Researcher: Which surface of the target, a bacterial CdiI immunity protein domain-containing protein, does this minibinder cover?

Target sequence: MKYQPKLSIIRSLLFTYSFENYDDVERELFITSKNINNNKELSELFDGLTKPDFISYEPARRKWYIDTLNHFLSTDEDFESVFHLFDTYFDDEIIDKRQFMHILLECLERYEAEIGEK

Starting binder: SKFEELRKNRTVKQSLKVMIAIIEPIKVPVEYAMGASSDPDYDAIYHLLEILERVIKELIESL

Computed backbone of the complex, before any changes:
């Protein structure tokens, strides 16, 4: 496979949530309005800020993100390193990082399916 | 705000780790472009990012 699974790819996808983006007040307000430990609210967050970037990528790059999540979720990976010193606008600590990643994967798979339907 | 205070209160070591956290996602689109294009500039950029990441990681370990 040309593109190997890497945890850094997940951080790349999540960088839109970093508070290093502090010059975008609307992004901060949207992110802080959601409870990221509520699966529905988390999905709404991904729909708003992850989906636009994801659907803009070429098919092989989209597959790379999905394959990476599938790979690490098939292991005992706790994803702590994805968030280590990765300063986000999430007000609450993520209680269950593996569940967070399962919701992300579910969302990306839905976006990919929607692209296939046009 | 609490986010502004968090940014202001970073130690040198934490700042270096933030730089790593930024470099890694930059490497993703460059690595993708290396696989999708024959333009040698992408390979060169990727290599420079790896050198920068290595230097920063060595600095972190020295602190």
């Amino acid at each position: 496979m040309k593109y190997q699974p890497k945890l850094s790819i997940i951080r790349s996808l999540l960088f839109t949530y970093s508070f290093e983006n502090y010059d975008d007040v609307e992004r901060e307000l949207f992110i802080t309005s959601k409870n990221i430990n509520n699966n529905k609210e988390l999905s709404e967050l991904f729909d708003g800020l992850t989906k636009p970037d994801f659907i803009s990528y070429e098919p092989a790059r989209r597959k790379w993100y999905i394959d990476t999540l599938n790979h690490f979720l098939s292991t005992d990976e706790d994803f702590e390193s994805v968030f280590h010193l990765f300063d986000t606008y999430f007000d609450d600590e993520i209680i269950d990082k593996r569940q967070f990643m399962h919701i992300l994967l579910e969302c990306l798979e839905r976006y990919e399916a929607e692209i296939g339907e046009k | 705000s609490k986010f502004e205070e968090l940014r202001k209160n970073r130690t040198v070591k934490q700042s270096l780790k933030v730089m790593i956290a930024i470099i890694e996602p930059i490497k993703v689109p460059v690595e993708y472009a290396m696989g999708a294009s024959s333009d040698p500039d992408y390979d060169a950029i990727y290599h420079l990012l790896e050198i920068l990441e290595r230097v920063i990681k060595e600095l972190i370990e020295s602190l």

Modeller: It covers helices and loops where target F15, F19, W64, L85 and Y89 offer hydrophobic surface among charged residues. Binder helix 1 sits on target F19, while helix 2 runs from target L85 to W64. The structures and outcomes here are all computed predictions, not measurements.

Researcher: Does the first trial, binder substitutions Q14E/E24D, gain or lose affinity?

Modeller: It loses predicted affinity. Binder Q14 has no steady contact, but E24 forms a salt bridge with target R11, which the shorter aspartate may struggle to reach. The variant has no reliable placement, so the start remains the incumbent, our best so far.

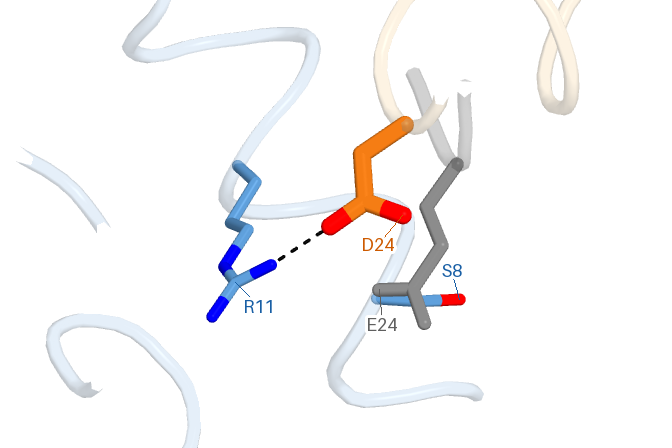
E24D near target S8 and R11, with the old side chain gray, the new orange and target residues blue. Only one of the repeated predictions is pictured each time, with dashes for its possible hydrogen bonds; only those that persist from model to model count as bonds in the text.

Researcher: Would A21E/E31D hurt the binder's grip?

Modeller: Yes, predicted binding weakens greatly. Binder A21 grazes target R11, F15 and L85, where glutamate may crowd hydrophobic surface. Binder E31 pairs with target K6 and rests on W64. The new contacts cannot be assigned confidently.

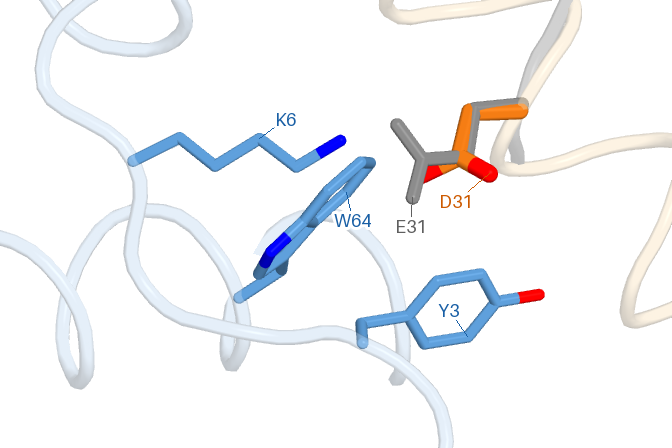
E31D near target Y3, K6 and W64, with the variant laid onto the earlier pose.

Researcher: What's the verdict on F3Y/E31H/Y46K?

Modeller: Unfavourable, with far weaker predicted binding and no dependable pose. Binder F3 lies against target F19, T32 and Y89. Removing binder E31's negative charge while adding lysine at 46, both near target K6, plausibly trades attraction for repulsion.

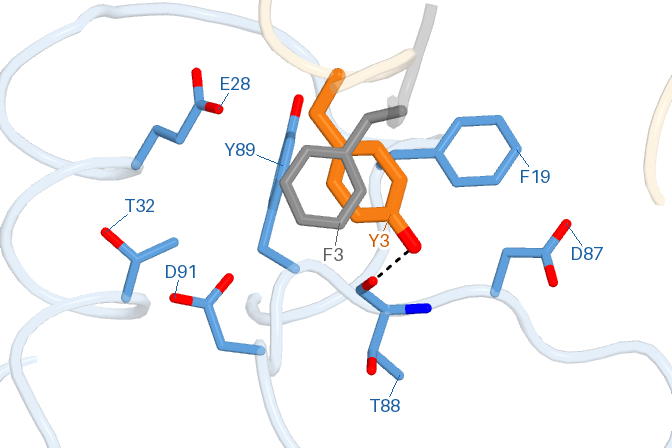
F3Y among target F19, E28, T32 and Y89.

Researcher: Does E31D alone bind more tightly or more loosely than the incumbent?

Modeller: More loosely, as modelled. Aspartate keeps the charge but is one carbon shorter, suggesting that reach toward target K6 and W64 matters, though the variant's placement is uncertain.

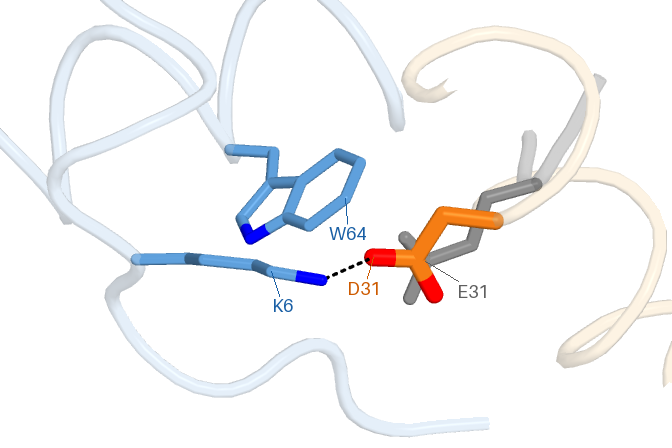
E31D beside target K6 and W64.

Researcher: Label F3W/V18L as gain, loss or neutral.

Modeller: A predicted gain, and the new incumbent. Binder W3 keeps phenylalanine's contacts and, having a ring NH, adds a hydrogen bond to target E28. Binder L18 retains target E20, reaches F15 and makes a backbone hydrogen bond with L85. Either substitution could be responsible.

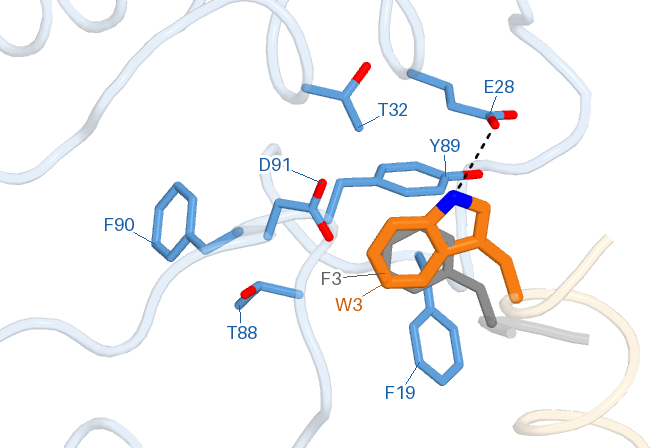
F3W among target F19, E28, T32 and Y89.

Researcher: Determine whether binding rises after E31I.

Modeller: No, predicted binding falls. Isoleucine touches target K2, Y3 and W64 but forfeits the salt bridge to K6, and binder Y32 loses several contacts. Hydrophobic contact seems a poor replacement for that charge pair.

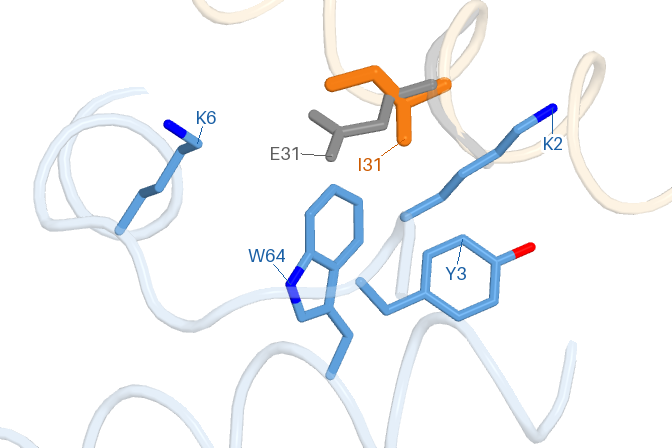
E31I beside target K2, Y3, K6 and W64.

Researcher: Does W3L/Y46K gain or lose affinity?

Modeller: It loses much predicted affinity and has no trustworthy pose. Leucine lacks tryptophan's broad ring and its donor for target E28. Binder Y46 hydrogen-bonds to target K6, which lysine might repel.

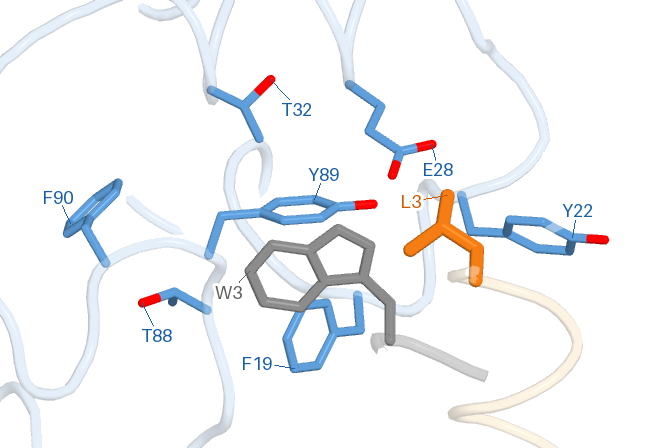
W3L among target F19, E28, T32 and Y89.

Researcher: Would R7W/Y32E hurt the grip?

Modeller: Yes, severely in the prediction, leaving the placement unresolved. Binder R7 hydrogen-bonds to target F19's backbone, while binder Y32 contacts target Y3, E58, A60 and R61. Tryptophan may lose that bond, and glutamate may repel target E58.

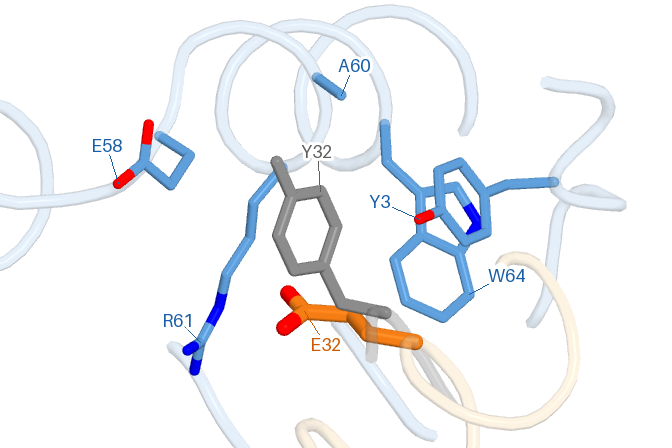
Y32E near target Y3, E58, A60 and R61.

Researcher: What's the verdict on A21G/I22F?

Modeller: Strongly unfavourable for predicted binding. Both original residues touch target F15, and the alanine also meets target L85 and F86. Glycine may loosen the helix and phenylalanine may overfill the space, but no reliable pose shows either.

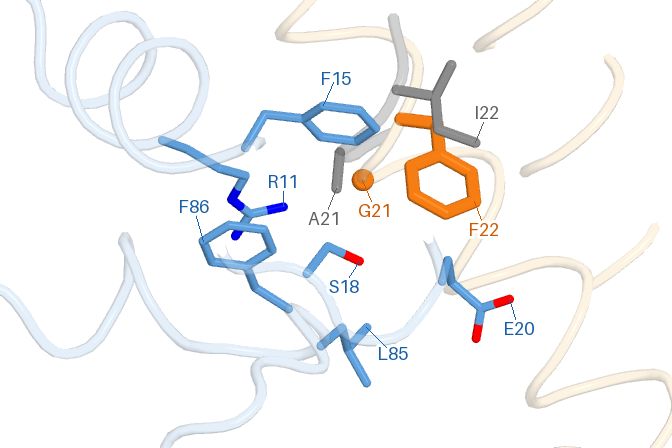
A21G/I22F near target F15, L85 and F86.

Researcher: Does K17L/P29Y bind more tightly or more loosely?

Modeller: More loosely, as computed. Binder K17 rests against target L85, which leucine only brushes, so lysine's longer chain may fit better. Binder position 29 touches target R61 either way.

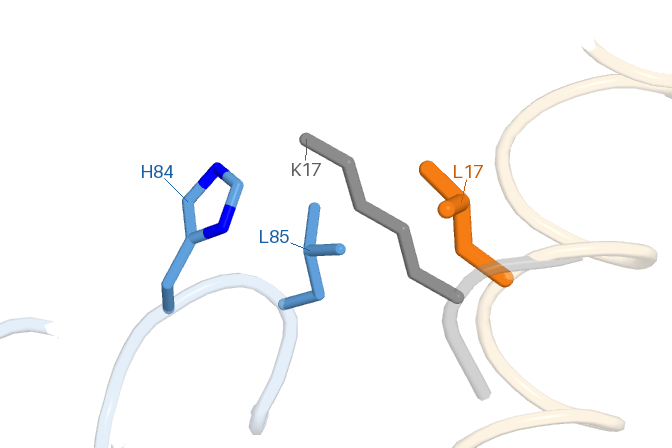
K17L beside target H84 and L85.

Researcher: Is Y32V/A36E a gain, a loss or neutral?

Modeller: A predicted gain, so both carry forward. Binder V32 keeps the backbone bond to target Y3 and sits against R61 and W64, giving up tyrosine's bond to target E58. Binder position 36, previously grazing target K2 and Y3, now puts like charge near target E58. These contacts do not readily explain the improvement.

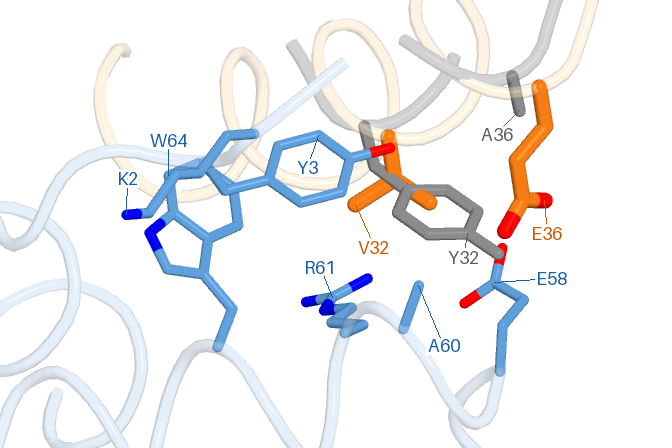
Y32V/A36E near target Y3, E58, R61 and W64.

Researcher: Does binding rise after S37D/D39E/D43S?

Modeller: Yes, predicted binding rises, making this the incumbent. None of these positions contacts the target steadily, before or after. The effect may be indirect: binder R7 gains a salt bridge to target E20, and binder E36 a hydrogen bond to target Y3.

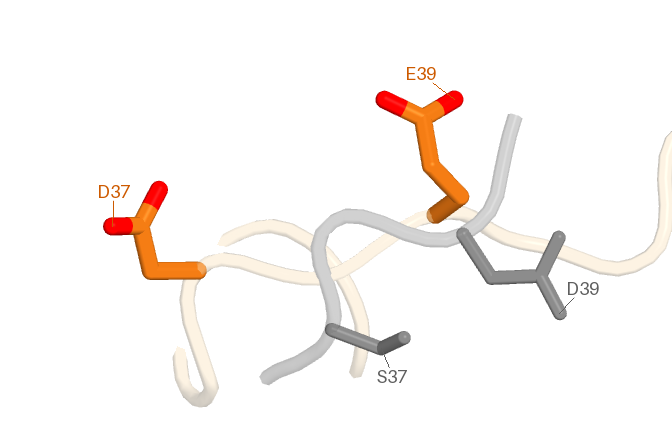
D39E and S37D, with the old binder laid onto the new pose and no target residue close enough to draw.

Researcher: Does L6K/A44E gain or lose affinity?

Modeller: It gains predicted affinity, and both substitutions stay. Lysine preserves leucine's contact with target F19. On helix 3, binder E44 forms a salt bridge with target R61 where alanine has no steady contact, a plausible but unisolated cause.

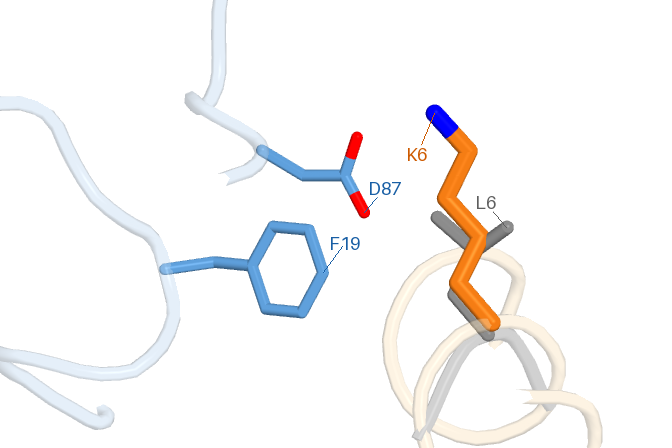
L6K beside target F19 and D87.

Researcher: Would P25A/E36A/E44A hurt the grip?

Modeller: Yes, modelled binding weakens greatly. In the incumbent, binder E36 pairs with target K2 and binder E44 with target R61; the alanines erase both salt bridges. Binder position 25 keeps target S12 but loses F15.

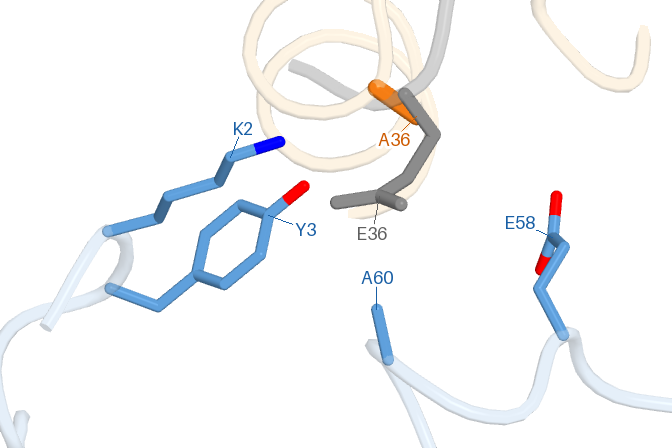
E36A near target K2, Y3, E58 and A60.

Researcher: What's the verdict on K17Y/E36Y?

Modeller: Unfavourable, with much weaker binding expected. Binder Y17 still meets target L85. Binder Y36 still lies against target Y3 and A60 but loses glutamate's salt bridge and hydrogen bond, suggesting that packing alone is insufficient there.

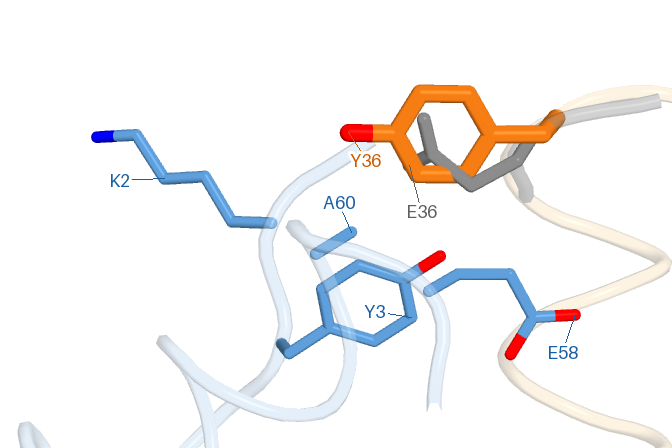
E36Y near target K2, Y3, E58 and A60.

Researcher: Does W3Y/E36A/E44A bind more tightly or more loosely?

Modeller: Far more loosely, by prediction. Binder Y3 swaps the hydrogen bond to target E28 for bonds to target D91 and Y89's backbone. The bridges to target K2 and R61 vanish again, pointing toward the shared alanine substitutions.

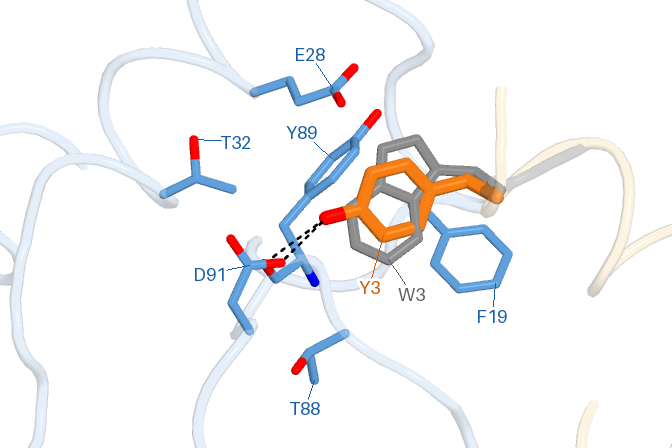
W3Y among target F19, E28, Y89 and D91.

Researcher: Label P25A alone as gain, loss or neutral.

Modeller: A predicted gain, and it is kept. Proline rests against target S12 and F15, whereas alanine makes a backbone hydrogen bond to S12 and may make helix 2 more regular. Binder L18 also regains target F15. The earlier loss involving P25A therefore probably reflects E36A/E44A.

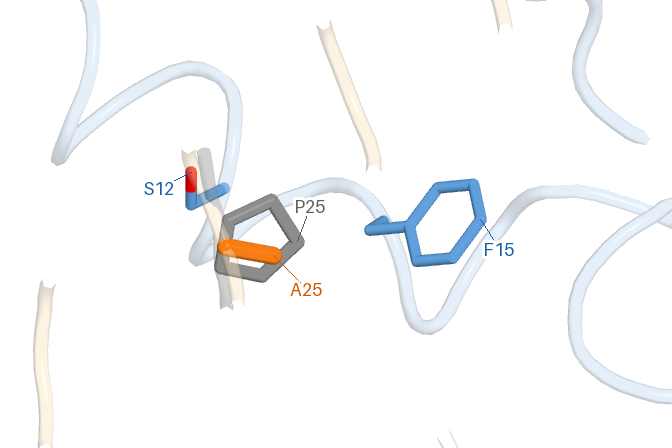
P25A beside target S12 and F15.

Researcher: Which design is best overall?

Modeller: This incumbent, carrying F3W/L6K/V18L/P25A/Y32V/A36E/S37D/D39E/D43S/A44E. It is predicted to bind far better than the start, with a confidently modelled interface.

Final binder: SKWEEKRKNRTVKQSLKLMIAIIEAIKVPVEVAMGEDSEPDYSEIYHLLEILERVIKELIESL

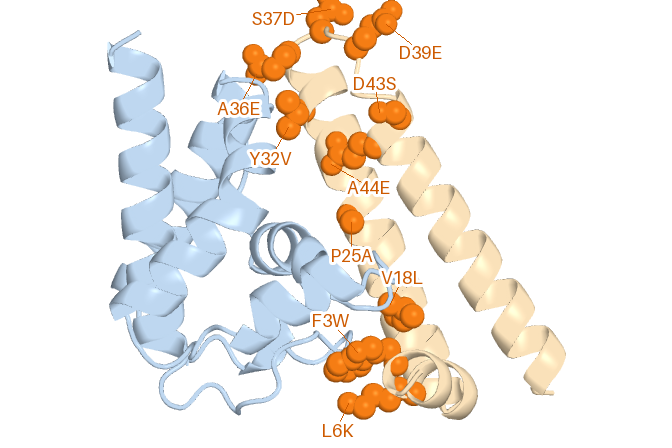
The final complex, with the target pale blue, the binder pale orange and side chains that differ from the start as orange spheres.

Researcher: What does this target want from a binder?

Modeller: The predictions favour hydrophobic contacts bordered by salt bridges. Binder position 3 suits tryptophan, which covers target F19 and Y89 while bonding to E28. Binder L18, A21 and I22 fit the patch of target F15, L85 and F86, and alanine beats proline at binder 25.

They also favour glutamates at binder 24, 31, 36 and 44, facing target R11, K6, K2 and R61 respectively, and arginine at binder 7 near target E20. The clearest thing to avoid is shortening or neutralising binder E31. Less certainly, because the evidence comes from combined substitutions, avoid removing binder E36 and E44 together, or placing leucine at 3, glycine at 21, phenylalanine at 22 or lysine at 46.